The starting design is a 93-residue minibinder against 7-carboxy-7-deazaguanine synthase (QueE) from Hyperthermus butylicus.

Target sequence: MSRSARRKTSALNTVLRVVEVFASIQGEGPFTGTYSVFVRLAGCNLRCPFCDTRYAWSLEAGKPLGVEELVEEIARYEPSLVVITGGEPLLQRHPLNSLVEGLESLGLRVQLETNGILPAPARDEQLWRVYHVVSPKDVPVRVPGAKLHPSWVDYARATGRAWFKFLVANEQHVREVAEYVAKLGIPRSRVYIMPLTPEKLDMKELLELHSRIASLAVKWRLNFSPRLHLLVQLP

Starting design: SKIYVQIFFEADDPEELKKALEELIKLAKELGAKVEYFIEGNRVWIIIEGLSEEVAEKIAEEAKKLAEEYGLEVEVMIMKWPDGKTIWLYEKE

Backbone model:
Amino acid sequence: MSRSARRKTSALNTVLRVVEVFASIQGEGPFTGTYSVFVRLAGCNLRCPFCDTRYAWSLEAGKPLGVEELVEEIARYEPSLVVITGGEPLLQRHPLNSLVEGLESLGLRVQLETNGILPAPARDEQLWRVYHVVSPKDVPVRVPGAKLHPSWVDYARATGRAWFKFLVANEQHVREVAEYVAKLGIPRSRVYIMPLTPEKLDMKELLELHSRIASLAVKWRLNFSPRLHLLVQLP
Amino acid sequence: SKIYVQIFFEADDPEELKKALEELIKLAKELGAKVEYFIEGNRVWIIIEGLSEEVAEKIAEEAKKLAEEYGLEVEVMIMKWPDGKTIWLYEKE
């Protein structure tokens, strides 16, 4: 009991700042269409004009939740996938590793969404074992200070558990992405291009943009990511 | 469409970073702009919005001057959104 109580006390003292927890469909990347619980962590180290979750930028936007409490809340949804997103989840790296440990102990599948500025997981981190969708913001739009940490390419190569997703609006953007991933040695099988969607597109415009970007994905032999939740009007 | 100035500073000395940031915030507020930023260690990411292209360029040039004055690395971008157009870009080579 004392060893178990000490371990439980340590996990219970770990806190995450959480903006929201909700069930929906993963609309983007390699797990598109999966019934998911989204955990949006507060705080971001970028201020992208095209961000559609600006309300998560400040650490003050989140409320403190204990990791054990959060694991229990997530488990009640019976998710097929737990998507940890934000802001930038790796700003809360230490308690995030504790959350992943709790979710893994229940056999729950976890995917992290990150801008890739902070280093990839080390081998001894719980995050080492989960899936990662890395969305660099230094190409094709060159967001200041958004350089991808090189460890993500090494991590993807070593584990096969990372994919790279890029927002594109046109063929020039796709060309830039193709050059970037080739230079870094990222295989095309791990690369997704996704429509950079302006606000307030009607459904016809949204479908036309998806069609155009999907056609470019085929032309450039890259994977296509929809923004499926927008097409089916889910959060 | 709105115009956004995005600025990244990196310093060896966090005090120089803080001084440059304070001067930039002061200028942006004098020009009626909305400023948000995030500081982590010796780095800061800044977004400034709500101004004309001409004023945005003035702020971008001032960011470059402050970086030179305080010995900071700097990257600056001016972007229109939702247009997606980059109007102005400065990054260290």

All structures and outcomes here are computed predictions, with no experimental test behind them.

The binder lays its five-stranded sheet across a site made mostly of loops. Its Y4, Q6, I47, M79 and W81 gather around target P49, while its Q6, F8, E75 and M77 meet target P144. Binder W45 reaches both of these loops. On one side, binder E36 rests against target W57, and on the other, binder E91 forms a salt bridge with target R142. Each variant changes the binder and is compared with the incumbent, the best design so far.

## Variant 1: F8N

What happens when F8N puts a small amide in place of an aromatic ring on strand 1?

Result: The change is predicted to be damaging. F8 covers target P144 and G145, whereas N8 reaches only G145, and binder W45 loses its packing against that glycine. A broad nonpolar ring probably suits this proline and glycine surface better. The starting design remains the incumbent.

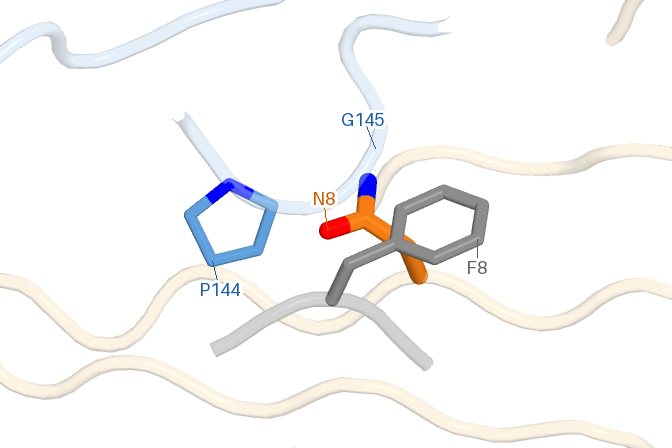
F8N beside target P144 and G145, with the old side chain in gray, the new one in orange and target residues in blue. Dashes in these pictures mark polar contacts in a single prediction; the text goes by what most predictions agree on, which may be fewer bonds.

## Variant 2: Q6M and E93K

How does the design fare with Q6M on strand 1 and E93K at the chain's end?

Result: It comes out ahead in the prediction, and both changes are carried forward. M6 meets target P49 and P144 just as Q6 does, position 93 has no lasting contact in either form, and binder M79 loses target P49. Methionine is a plausible partner for prolines, but the contacts do not explain the gain or show which change supplies it.

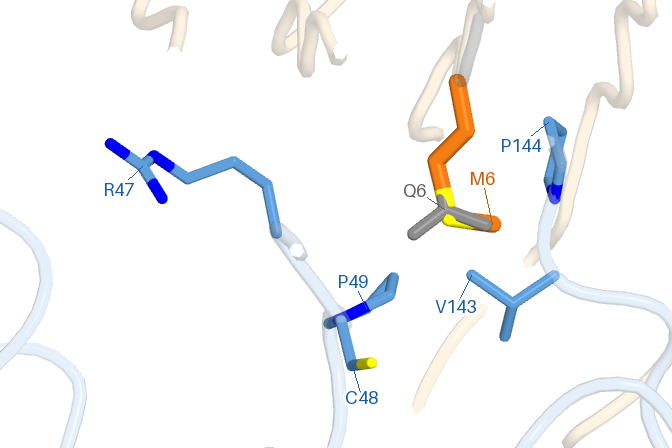
Q6M with target R47, C48, P49, V143 and P144.

## Variant 3: T86Y

What does T86Y, a larger side chain on strand 5, do?

Result: It is predicted to be tolerated, and the incumbent stays. Unlike threonine, Y86 reaches target V141, but binder M79 loses that same residue, so one contact may simply replace another. A new salt bridge from binder E36 to target R54 brings no evident net benefit.

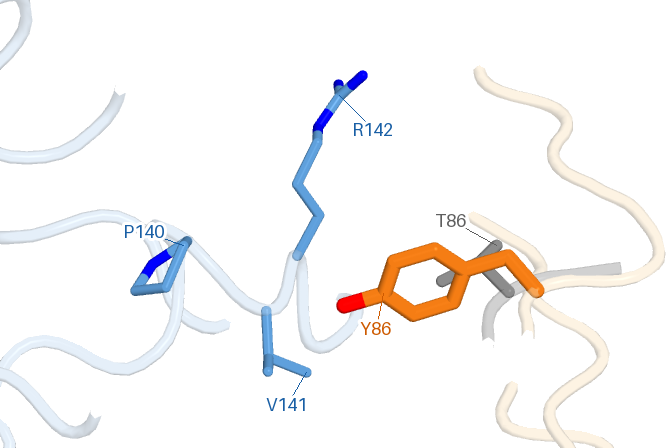
T86Y near target P140, V141 and R142.

## Variant 4: M6Q and T86Y

What if T86Y comes with M6Q, which restores the original glutamine?

Result: This variant falls far behind in the prediction and is dropped. The binder settles differently, with Q6 lying against target L46 and hydrogen bonding to the backbone of target R47 and P144. Y86 meets target P49, which binder Y4 leaves, and binder F8 comes off target P144. Since T86Y alone is tolerated, the harm may lie in the rearranged packing around the prolines.

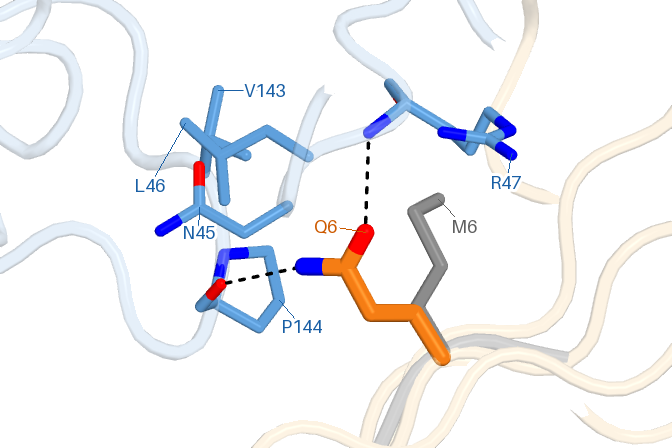
M6Q with target N45, L46, R47, V143 and P144, the old binder laid onto the new pose.

## Variant 5: M6Q and E91V

How does M6Q fare alongside E91V, which removes a charge from strand 5?

Result: The pair comes out about level in the prediction and is not kept. The binder again moves, and Q6 leaves the target prolines for R47, bonding to its backbone. V91 only grazes target R142, but E91 has no persistent contact to lose in the incumbent. Binder Y4 trades target P49 for R47 and W57, so gains may offset losses.

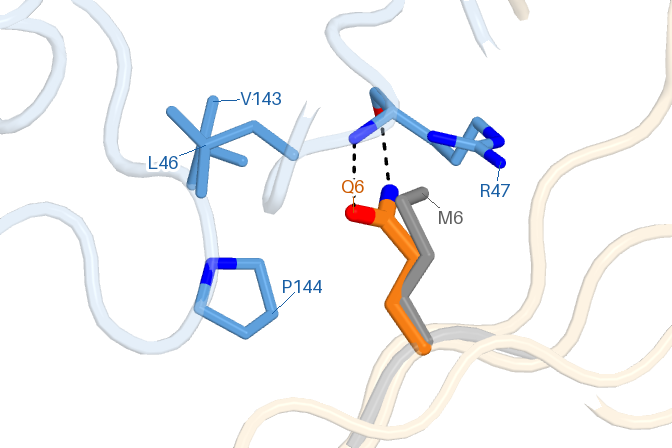
M6Q with target L46, R47, V143 and P144, the old binder superimposed on the new pose.

## Variant 6: E36D

What follows when E36D shortens an acidic side chain on strand 2?

Result: The change is predicted to be advantageous and joins the incumbent. E36 lies against target W57, whereas D36 lies against target R47 and forms a salt bridge with it. The charge is unchanged, so the benefit probably comes from geometry: the shorter side chain appears to hold its carboxylate where the arginine can pair with it.

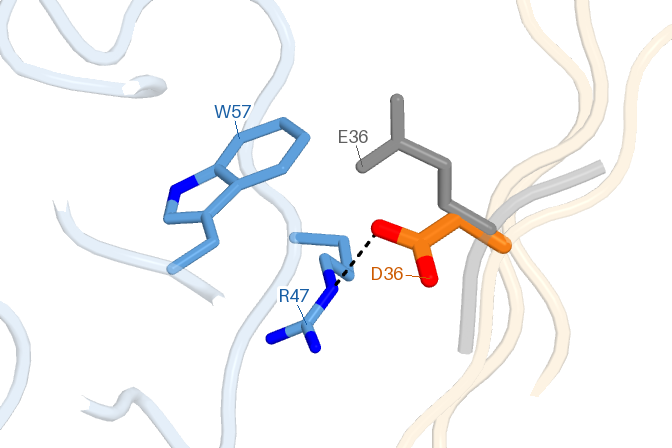
E36D with target R47 and W57.

## Variant 7: M6Q and K85R

With D36 in place, what is the effect of M6Q plus K85R on strand 5?

Result: The prediction is essentially unchanged, and the incumbent stands. Q6 keeps target P49 and P144 and adds a hydrogen bond to the backbone of target R47. Neither basic residue at 85 engages the target. In this setting glutamine seems able to fill methionine's place.

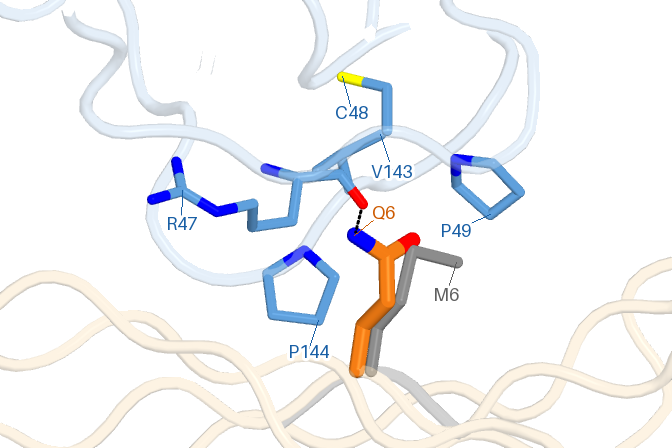
M6Q among target R47, C48, P49, V143 and P144.

## Variant 8: M6Q, A11S, D36E and T86Y

What comes of combining M6Q and T86Y with the loop change A11S and the reversion D36E?

Result: The set is predicted to be strongly damaging and is discarded. E36 returns to target W57, giving up the salt bridge with target R47, and binder I47 loses target P49. Q6 keeps both prolines, S11 makes no regular contact, and Y86 bonds to the backbone of target P140 and V141. The lost salt bridge is a likely cause, though this variant does not isolate it.

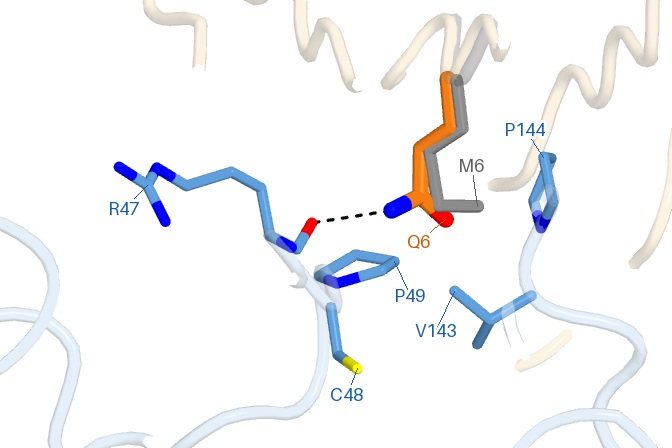
M6Q beside target R47, C48, P49, V143 and P144.

## Variant 9: M6Q and T86Y

How do M6Q and T86Y behave when D36 is retained?

Result: Here they are predicted to be tolerated, without displacing the incumbent. Q6 stays against target P49 and P144, and Y86 takes over target V141 from binder M79, also bonding to its backbone. This sequence differs from variant 4 only at position 36, which suggests that aspartate there helps the binder accommodate the pair.

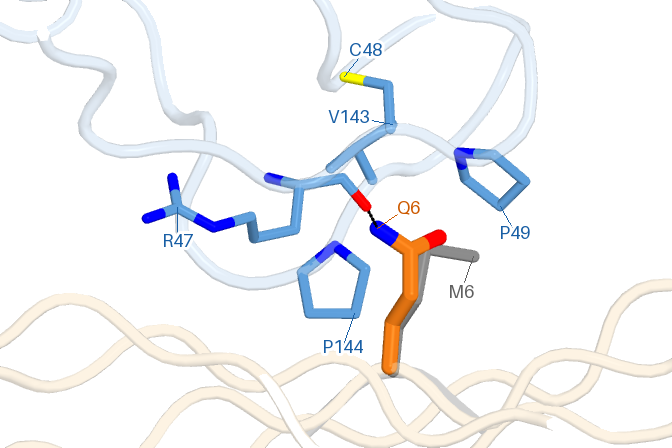
M6Q and the surrounding target R47, C48, P49, V143 and P144.

## Variant 10: M6Q and K92E

What happens when M6Q accompanies K92E, a charge reversal on strand 5?

Result: The variant roughly ties in the prediction, so neither change is adopted. Q6 preserves the proline contacts, and position 92 has no stable partner on the target with either charge. Binder Y37 and F38 pick up target R3, and binder E40 pairs with target R6, to no apparent advantage.

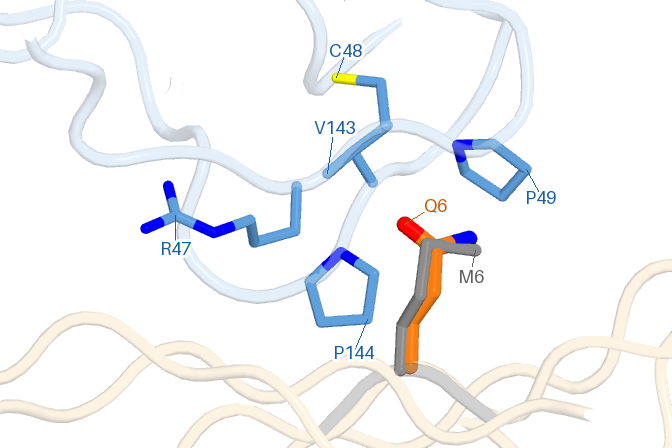
M6Q shown with target R47, C48, P49, V143 and P144.

## Variant 11: M6Q and K64L

What about M6Q with K64L on helix 2?

Result: The pair is predicted to be neutral, and the incumbent holds. Position 64 lies outside the interface, and Q6 again meets target P49 and P144. Binder M79 exchanges target V141 for P49, while binder Y37 gains a backbone hydrogen bond to target R47 and binder F38 reaches target C44.

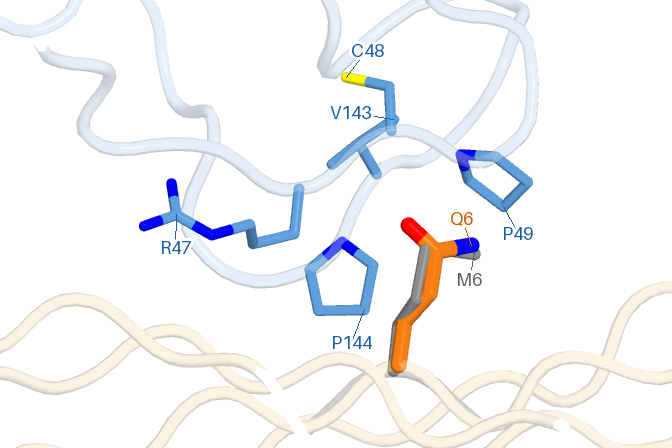
M6Q near target R47, C48, P49, V143 and P144.

## Variant 12: M6Q, T86Y and I87V

How do M6Q and T86Y fare when I87V trims the next residue on strand 5?

Result: The variant comes out slightly ahead in the prediction and becomes the incumbent. Q6 keeps both target prolines, neither Y86 nor V87 holds a consistent contact, and the adjustments elsewhere match those in variant 11. Comparison with variant 9 points to I87V, but the margin is small and the contacts do not account for it.

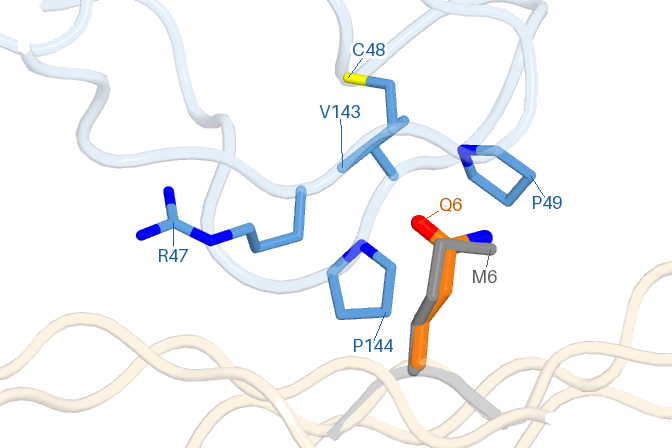
M6Q alongside target R47, C48, P49, V143 and P144.

## Variant 13: I47F

What does I47F, an aromatic ring on strand 3, do to the design?

Result: It comes out behind in the prediction, so isoleucine stays. Binder I47 fits against target R47, P49 and W57, while F47 meets target N45, L46 and R47 in a repositioned complex. Binder Y4 and Q6 both lose target P49, and Y4 also loses its hydrogen bond to target R54. The ring is probably too bulky for the original fit.

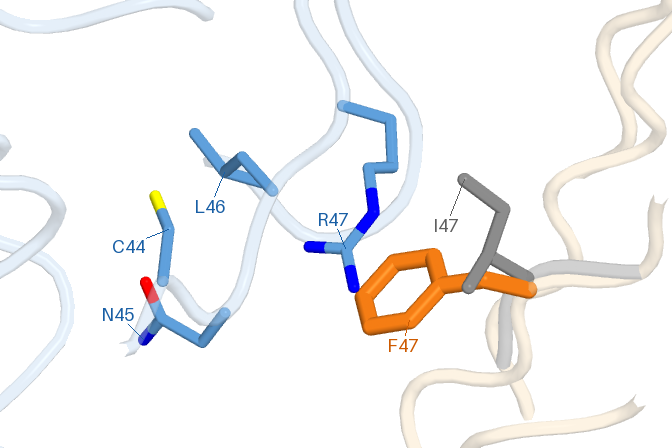
I47F with target C44, N45, L46 and R47, the old binder overlaid on the new pose.

## Variant 14: I47Q and L89D

What if I47Q on strand 3 and L89D on strand 5 make both positions polar?

Result: Together they are predicted to be tolerated, but they are not carried forward. Q47 keeps target R47 while losing target P49 and W57. D89 forms a salt bridge with target R142, which leucine only brushes. The new charge pair may compensate for lost packing, although neither change is tried alone.

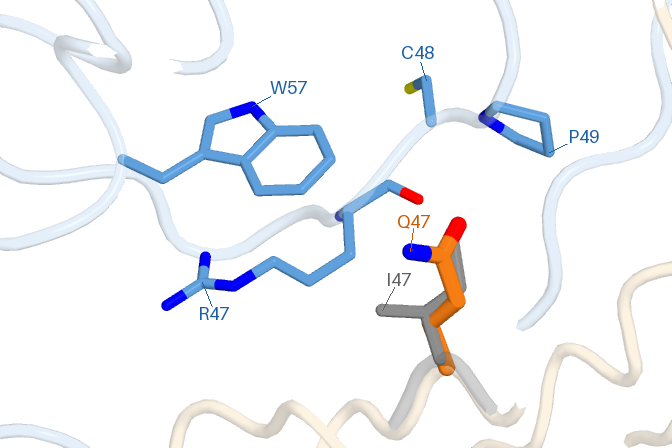
I47Q with target R47, C48, P49 and W57.

## The final design and what the target favors

Variant 12 is the best design overall. It carries E36D, T86Y, I87V and E93K, with position 6 back at glutamine. It comes out far ahead of the start in the prediction, and its interface is modelled with confidence.

Final design: SKIYVQIFFEADDPEELKKALEELIKLAKELGAKVDYFIEGNRVWIIIEGLSEEVAEKIAEEAKKLAEEYGLEVEVMIMKWPDGKYVWLYEKK

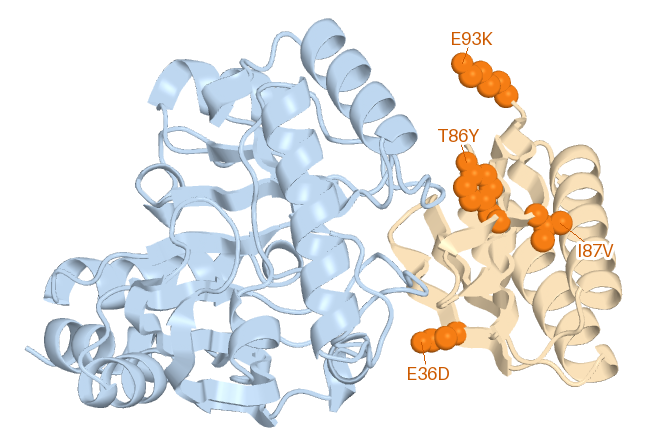
The whole final complex, with the target in pale blue, the binder in pale orange and side chains that differ from the start as orange spheres.

The predictions favor a sheet that covers target P49 and P144 with largely nonpolar side chains. Binder Y4, I47, M79 and W81 surround P49, while binder F8 and M77 cover P144. Position 6 spans both and can be methionine or glutamine when D36 is present. Binder F38 and W45 lie against target N45, W45 and E75 bond to the backbone of target G145, and W81 extends to target L196 through P198, though these binder positions are never varied.

The clearest predicted preference is for a short acid, aspartate, at binder position 36, paired with target R47. The predictions also favor keeping the ring at position 8 over a small amide, and avoiding phenylalanine at 47, where isoleucine fits and glutamine is tolerated alongside L89D. They argue most strongly against combining Q6 and Y86 with glutamate at 36.